Q: The target is an XRE family transcriptional regulator from Streptococcus.

Target sequence: MTKTAPNRIKALRKEAGLTQQALADHLGLNRQAISSWERGVNSLRVDHAEKVGQFFRVSAGYVLGLTMDKTDHGLRKR

Starting binder: MKKIEDMSIRELVRAFDDAEAEYFDALDEIARNDSPALRERAERLYERQARLAKALAADPRFSREAPFVYPVVMRFLAEYERRKRQ

In silico complex, binder last:
């Protein structure tokens, strides 16, 4: 049984070779916020998903696990 | 299983990050249900994090290959050494 995968922060961070603290420093957040989102302890809100997306150059929807499209262009198509 | 001296910079960064996360997880558990075993585990993780940080700092390529992580590790080492003097 697979637990819900609420977001892609850990995958994006690890792919970039960053520690939790390094990511937190660049986002102006504390490490605990990053840890809590990665562990599923706290919900990732849209405003923070946008900050994370801006840093990794992907859409907030991709960060939230709501789309497989790394860009906002998926919302423009019907 | 892999010895620290045999790790690449990327492997060391990953291990440092893992040790830090586990260390803070242990501190959270201590806050909820303190025990000598949890305190000993936290200490081992902290010392492992320090050994990994020292290995990274000793590699002259570290700052160039992981520029976003370098200041984090150097700040950790400064704090680690400061605590040792107490």
């Amino acid at each position: 049984m697979t637990k819900t995968a609420p977001n892609r922060i850990k995958a994006l961070r690890k792919e970039a070779g960053l520690t939790q603290q390094a990511l937190a420093d660049h986002l102006g957040l504390n490490r605990q916020a990053i840890s809590s989102w990665e562990r599923g302890v706290n919900s990732l809100r849209v405003d923070h998903a946008e900050k994370v997306g801006q840093f990794f150059r992907v859409s907030a929807g991709y960060v939230l696990g709501l789309t497989m499209d790394k860009t906002d262009h998926g919302l423009r198509k019907r | 299983m892999k010895k620290i001296e045999d790790m690449s910079i990327r492997e060391l960064v990953r291990a440092f990050d893992d040790a830090e996360a586990e260390y803070f997880d242990a501190l959270d558990e201590i806050a909820r249900n303190d025990s000598p075993a949890l305190r000993e585990r936290a200490e081992r993780l902290y010392e492992r994090q320090a050994r990994l940080a020292k290995a990274l700092a000793a590699d002259p390529r570290f700052s160039r290959e992981a520029p976003f992580v370098y200041p984090v590790v150097m700040r950790f080492l400064a704090e680690y050494e400061r605590r040792k003097r107490q």

A: All structures and outcomes here are computed predictions, judged at the binding interface, rather than measurements.

Q: The first trial makes Val69→Arg and Val72→Thr in the starting binder, our template. What happens?

A: Val69 rests on target Leu18 and Thr19, and Val72 on target Gln21 and Ala22. Predicted binding is much weaker, with no reliable pose. Polar replacements probably suit this partly hydrophobic patch poorly.

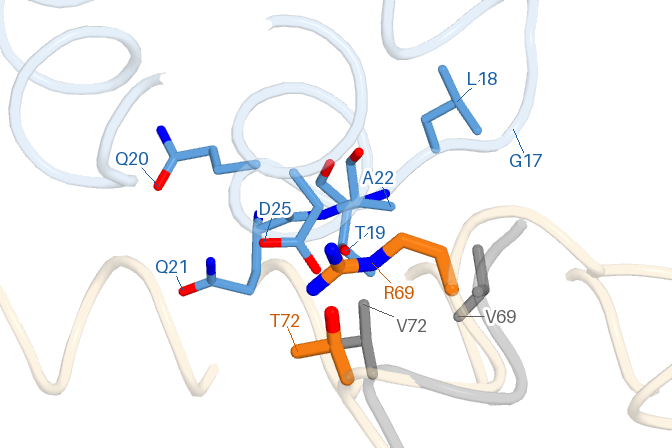
Val69→Arg and Val72→Thr overlaid near target Leu18, Thr19, Gln21 and Ala22, with old side chains gray, new ones orange and target residues blue. Only one of the repeated predictions is pictured each time, with dashes for its possible hydrogen bonds; some don't hold up in repeat predictions, and the text doesn't count them.

Q: What about Val13→Leu with Asp18→Leu?

A: Val13 grazes target Gly17 and Thr19, while Asp18 forms a salt bridge with target Lys14. The pair greatly weakens predicted binding and leaves the placement uncertain. Crowding or the lost charge could be responsible.

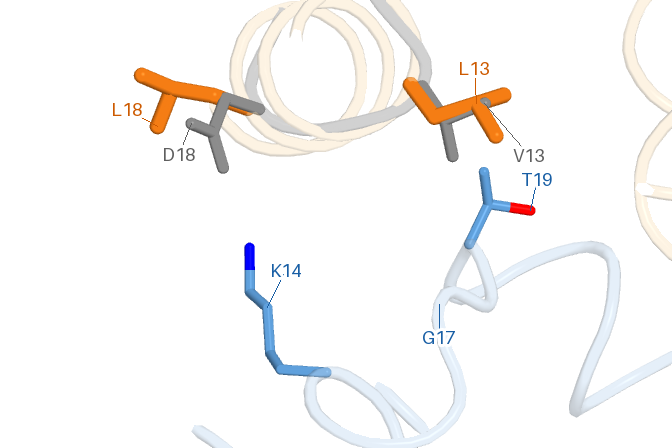
Val13→Leu and Asp18→Leu overlaid near target Lys14, Gly17 and Thr19.

Q: And Asp17→Thr with Asp25→Tyr?

A: Asp17 makes salt bridges with target Arg13 and Lys14, lies against Thr19 and hydrogen-bonds to the Gln20 backbone. The binder's Asp25 has no lasting contact. Predicted binding is far weaker, and no clear pose emerges. Losing Asp17's network is the likelier cause.

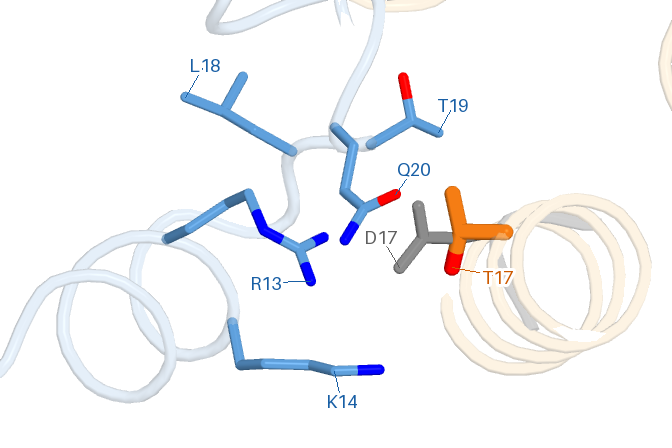
Asp17→Thr overlaid near target Arg13, Lys14, Thr19 and Gln20.

Q: How do Arg10→Lys and Phe68→Tyr fare?

A: Arg10 hydrogen-bonds to the backbone of target Lys14 and Glu15, and Phe68, in a loop, sits against target Leu18 and His26. Predicted binding is weaker. Tyr68 keeps those neighbours, but Lys10 only brushes Glu15, so the lost hydrogen bonds may matter.

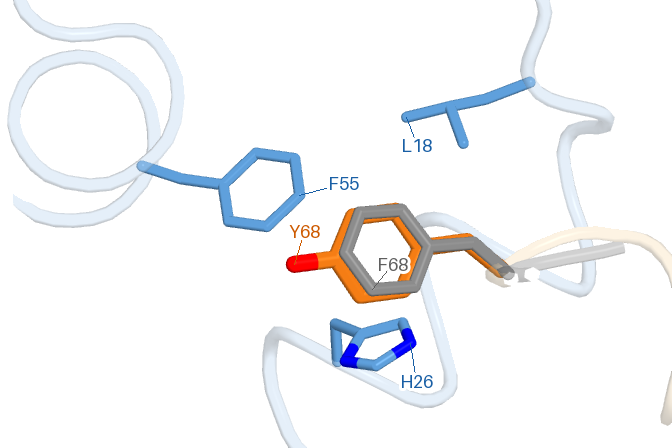
Phe68→Tyr beside target Leu18, His26 and Phe55.

Q: Next, Asp17→Ser with Ala21→Asn?

A: Asp17 pairs with target Arg13 and Lys14, while Ala21 just reaches target Gln20. Binding is predicted to be much weaker, without a dependable pose. Serine can hydrogen-bond but lacks the charge that probably anchors this spot.

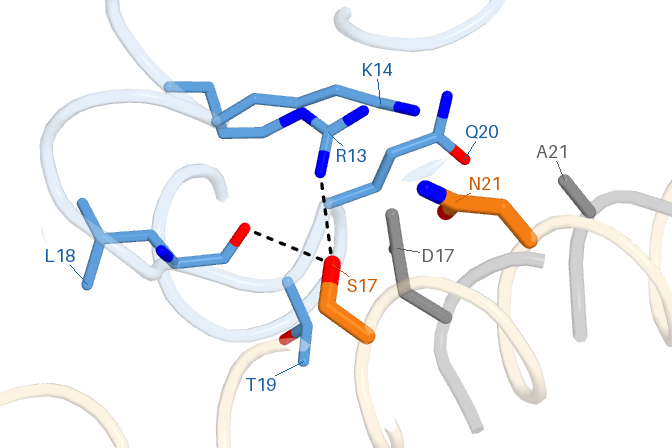
Asp17→Ser and Ala21→Asn near target Arg13, Lys14 and Gln20.

Q: What do Arg10→Asn and Val69→Tyr do?

A: Arg10 bonds to the target's backbone, and Val69 covers target Leu18 and Thr19. Predicted binding weakens sharply, and the binder finds no convincing position. Asparagine may be too short, or tyrosine too bulky.

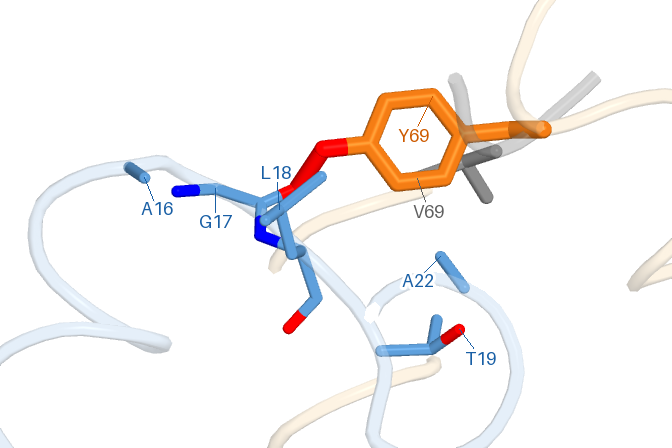
Val69→Tyr near target Leu18, Thr19 and Ala22.

Q: And Arg10→Met with Val72→Leu?

A: These replace the same backbone partner and the valine against target Gln21 and Ala22. The result is far weaker predicted binding, with the pose unresolved. Methionine cannot replicate arginine's hydrogen bonds, and leucine may overfill the valine's space.

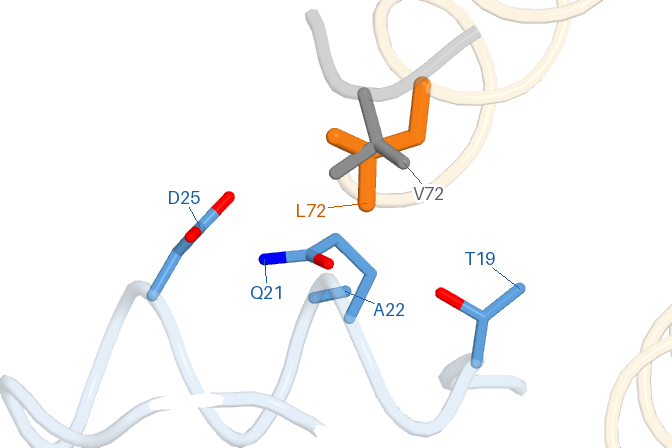
Val72→Leu near target Gln21, Ala22 and Asp25.

Q: What follows from Asp17→Met and Phe24→Tyr?

A: Asp17 engages target Arg13, Lys14, Thr19 and Gln20, and Phe24 leans on target Arg31. Predicted binding is much weaker, with no trustworthy arrangement. A nonpolar side chain at 17 probably leaves the target's positive charges unpartnered.

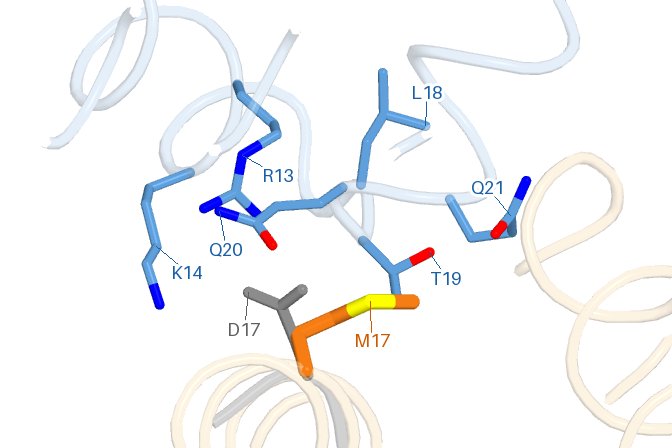
Asp17→Met overlaid near target Arg13, Lys14, Thr19 and Gln20.

Q: How about Arg14→Gln with Asp17→Gln?

A: The binder's Arg14 lies close to the like-charged target Lys14, one of Asp17's partners. Predicted binding becomes far weaker, and the pose is uncertain. Any relief from repulsion seems unable to offset losing the aspartate.

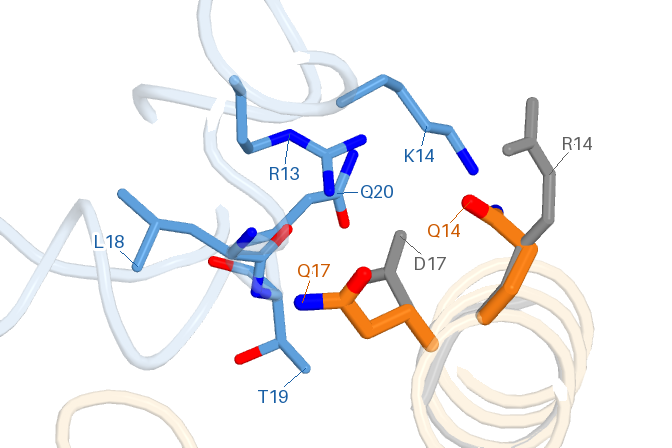
Arg14→Gln and Asp17→Gln overlaid near target Arg13, Lys14 and Gln20.

Q: And Arg14→Met with Phe24→His?

A: Arg14 faces the charge of target Lys14, and Phe24 contacts target Arg31. Predicted binding is stronger, and this becomes the template. Met14 nestles against target Lys14, Gly17 and Leu18, and His24 stays on Arg31, although Asp17 loses its bridge to Lys14. Trading repulsion for nonpolar contact plausibly helps, but neither mutation is tested alone.

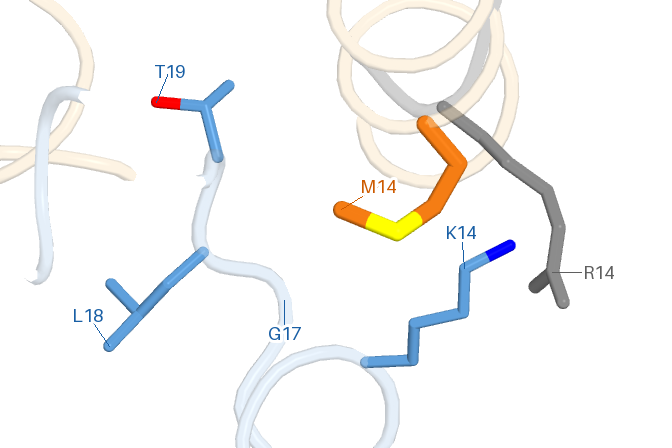
Arg14→Met beside target Lys14, Gly17 and Leu18.

Q: What do Asp18→Asn and Phe68→Trp do to this template?

A: Asp18 now only skims target Lys14, while Phe68 meets target Leu18, His26 and Phe55. They weaken predicted binding. Asn18 has no stable contact, and Trp68 keeps only Leu18 and His26. The bigger ring may fit awkwardly, or Asp18's charge may still be useful.

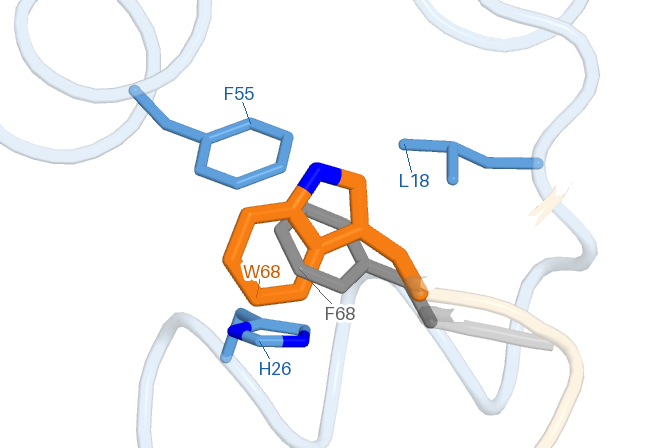
Phe68→Trp beside target Leu18, His26 and Phe55.

Q: Then Met14→Trp with Val69→Gln?

A: Met14 lies on target Lys14, Gly17 and Leu18, and Val69 on Leu18 and Thr19. Much weaker binding is predicted, with no settled pose. Added bulk and polarity around Leu18 could each disrupt the fit.

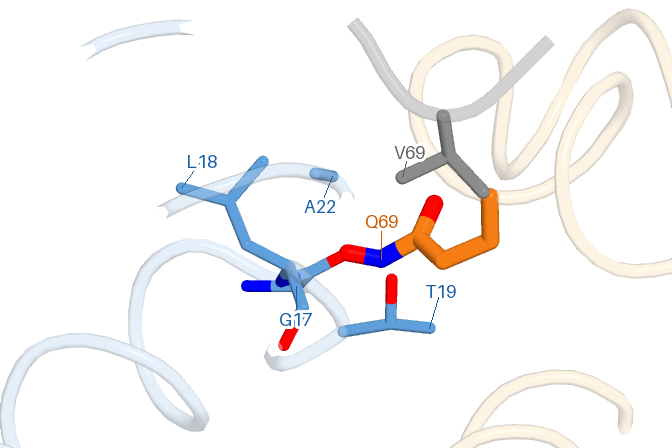
Val69→Gln near target Gly17, Leu18 and Thr19.

Q: What about Asp25→Leu and Phe68→Leu?

A: The binder's Asp25 has no consistent partner, and Phe68 touches target Leu18, His26 and Phe55. Binding is predicted to be stronger, so both mutations enter the template. Leu25 reaches target Arg39, probably using the arginine's nonpolar stem. Leu68 retains Leu18 and His26 but not Phe55, suggesting that contact is dispensable. Either mutation could supply the gain.

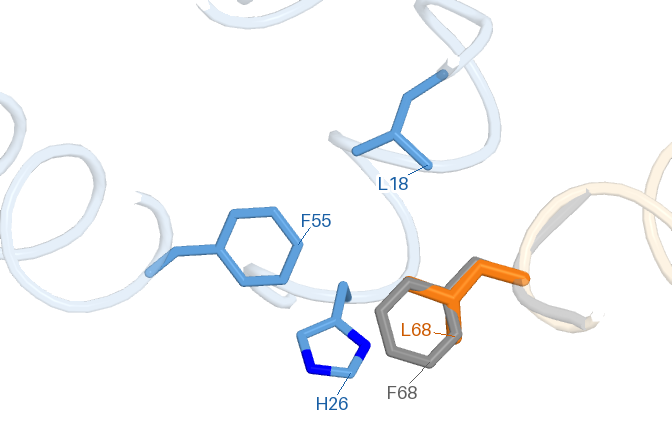
Phe68→Leu beside target Leu18, His26 and Phe55.

Q: How does His24→Arg with Val69→Trp turn out?

A: His24 rests on target Arg31, and Val69 on target Leu18 and Thr19. Predicted binding is far weaker. The binder shifts to another pose, where Arg24 has no lasting contact and Trp69 meets target Ala5, Pro6 and Gly65 and hydrogen-bonds to the Leu64 backbone. Tryptophan probably overfills the original site, and Arg24 may repel Arg31.

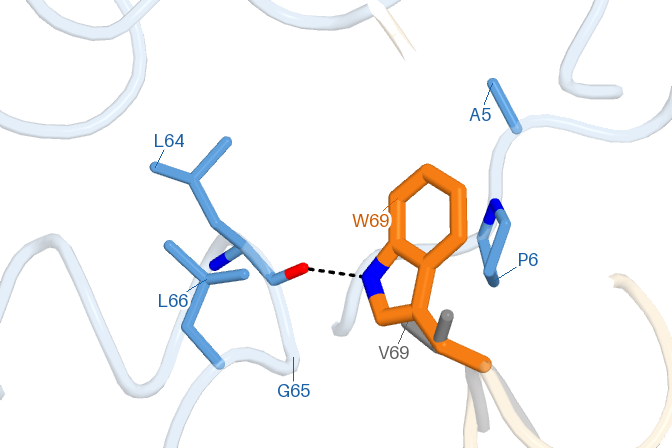
Val69→Trp near target Ala5, Pro6, Leu64 and Gly65, with the old binder laid onto the new pose.

Q: And Ala21→Tyr with His24→Ala?

A: Ala21 lightly touches target Gln20 and Arg31, and His24 lies against Arg31. This pair makes predicted binding much weaker. Tyr21 reaches target Arg39, but Leu25 loses that contact, Val69 leaves target Thr19, and Ala24 hardly reaches Arg31. The tyrosine may displace Leu25 while the missing ring leaves a gap.

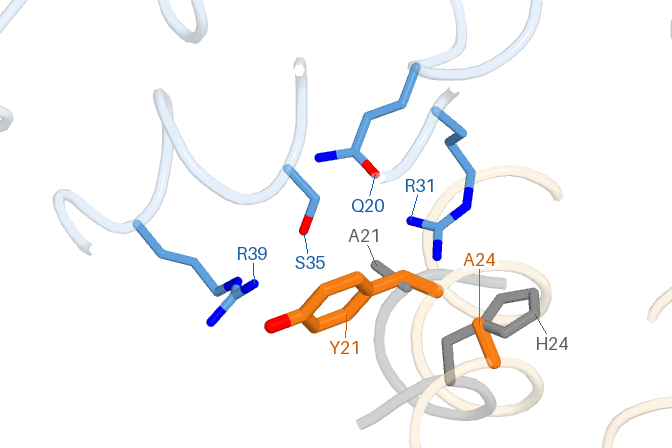
Ala21→Tyr and His24→Ala near target Gln20, Arg31 and Arg39.

Q: What comes of Arg10→Tyr and Ala21→Glu?

A: Arg10 bonds to the backbone of target Lys14 and Glu15, and Ala21 grazes target Gln20 and Arg31. Stronger binding is predicted, making this the template. Tyr10 keeps a hydrogen bond to the Lys14 backbone and lies on target Gly17. Glu21 hydrogen-bonds to target Gln20 and Ser35. Together, these contacts apparently outweigh Glu21's closeness to the like-charged target Glu38.

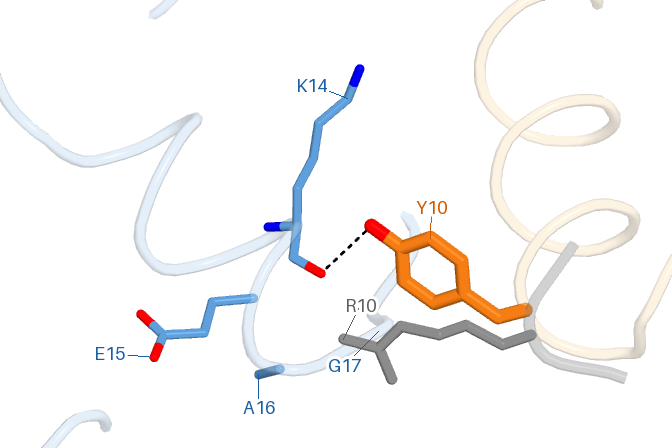
Arg10→Tyr beside target Lys14, Glu15 and Gly17.

Q: And Val69→Arg with Val72→Leu?

A: Val69 sits on target Leu18, and Val72 on target Gln21 and Ala22. Predicted binding is much weaker, with no credible pose, and the template stands. Larger side chains probably prevent this helix from seating closely.

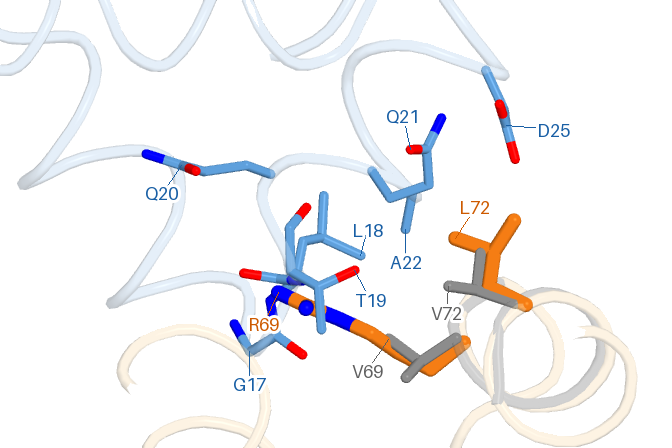
Val69→Arg and Val72→Leu overlaid near target Leu18, Gln21 and Ala22.

Q: Which design is best overall?

A: The one carrying Arg10→Tyr, Arg14→Met, Ala21→Glu, Phe24→His, Asp25→Leu and Phe68→Leu. Its predicted binding is far stronger than the starting binder's, and its interface is modelled with confidence.

Final binder: MKKIEDMSIYELVMAFDDAEEEYHLALDEIARNDSPALRERAERLYERQARLAKALAADPRFSREAPLVYPVVMRFLAEYERRKRQ

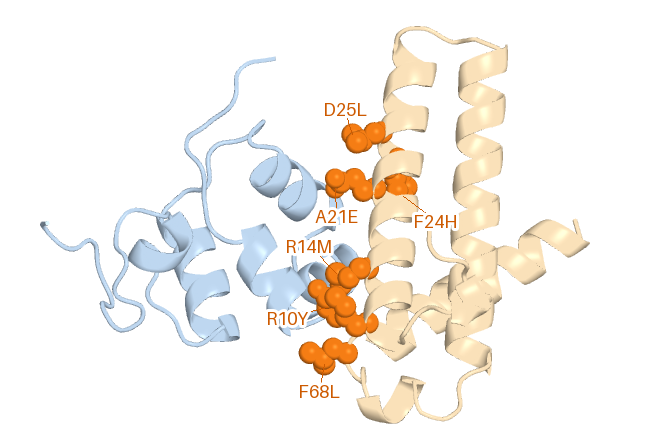
The final complex, with the target pale blue, the binder pale orange and the mutated side chains as orange spheres.

Q: What does this target want from a binder?

A: On the binder's first helix, the predictions favor an acidic Asp17, which pairs with target Arg13 and hydrogen-bonds to the Gln20 backbone. Nearby, they favor Tyr10, combining a backbone hydrogen bond with packing, and a flexible, uncharged Met14 against target Lys14 and Gly17. Further along, Glu21 accepts hydrogen bonds from target Gln20 and Ser35, Glu20 and the His24 ring lie against target Arg31, and Leu25 covers target Arg39.

In the loop and third helix, they favor compact hydrophobic side chains: Leu68 and Val69 on target Leu18, with Leu68 also reaching Phe55 in the final model, and Val72 on target Gln21 and Ala22. Arg75, never varied, forms a salt bridge with target Asp25.

The predictions argue against neutralizing Asp17, putting bulky or polar residues at 69 or 72, enlarging the ring at 68, or placing positive charge against target Lys14 or Arg31. Because every trial pairs two mutations, these preferences for single positions remain inferences.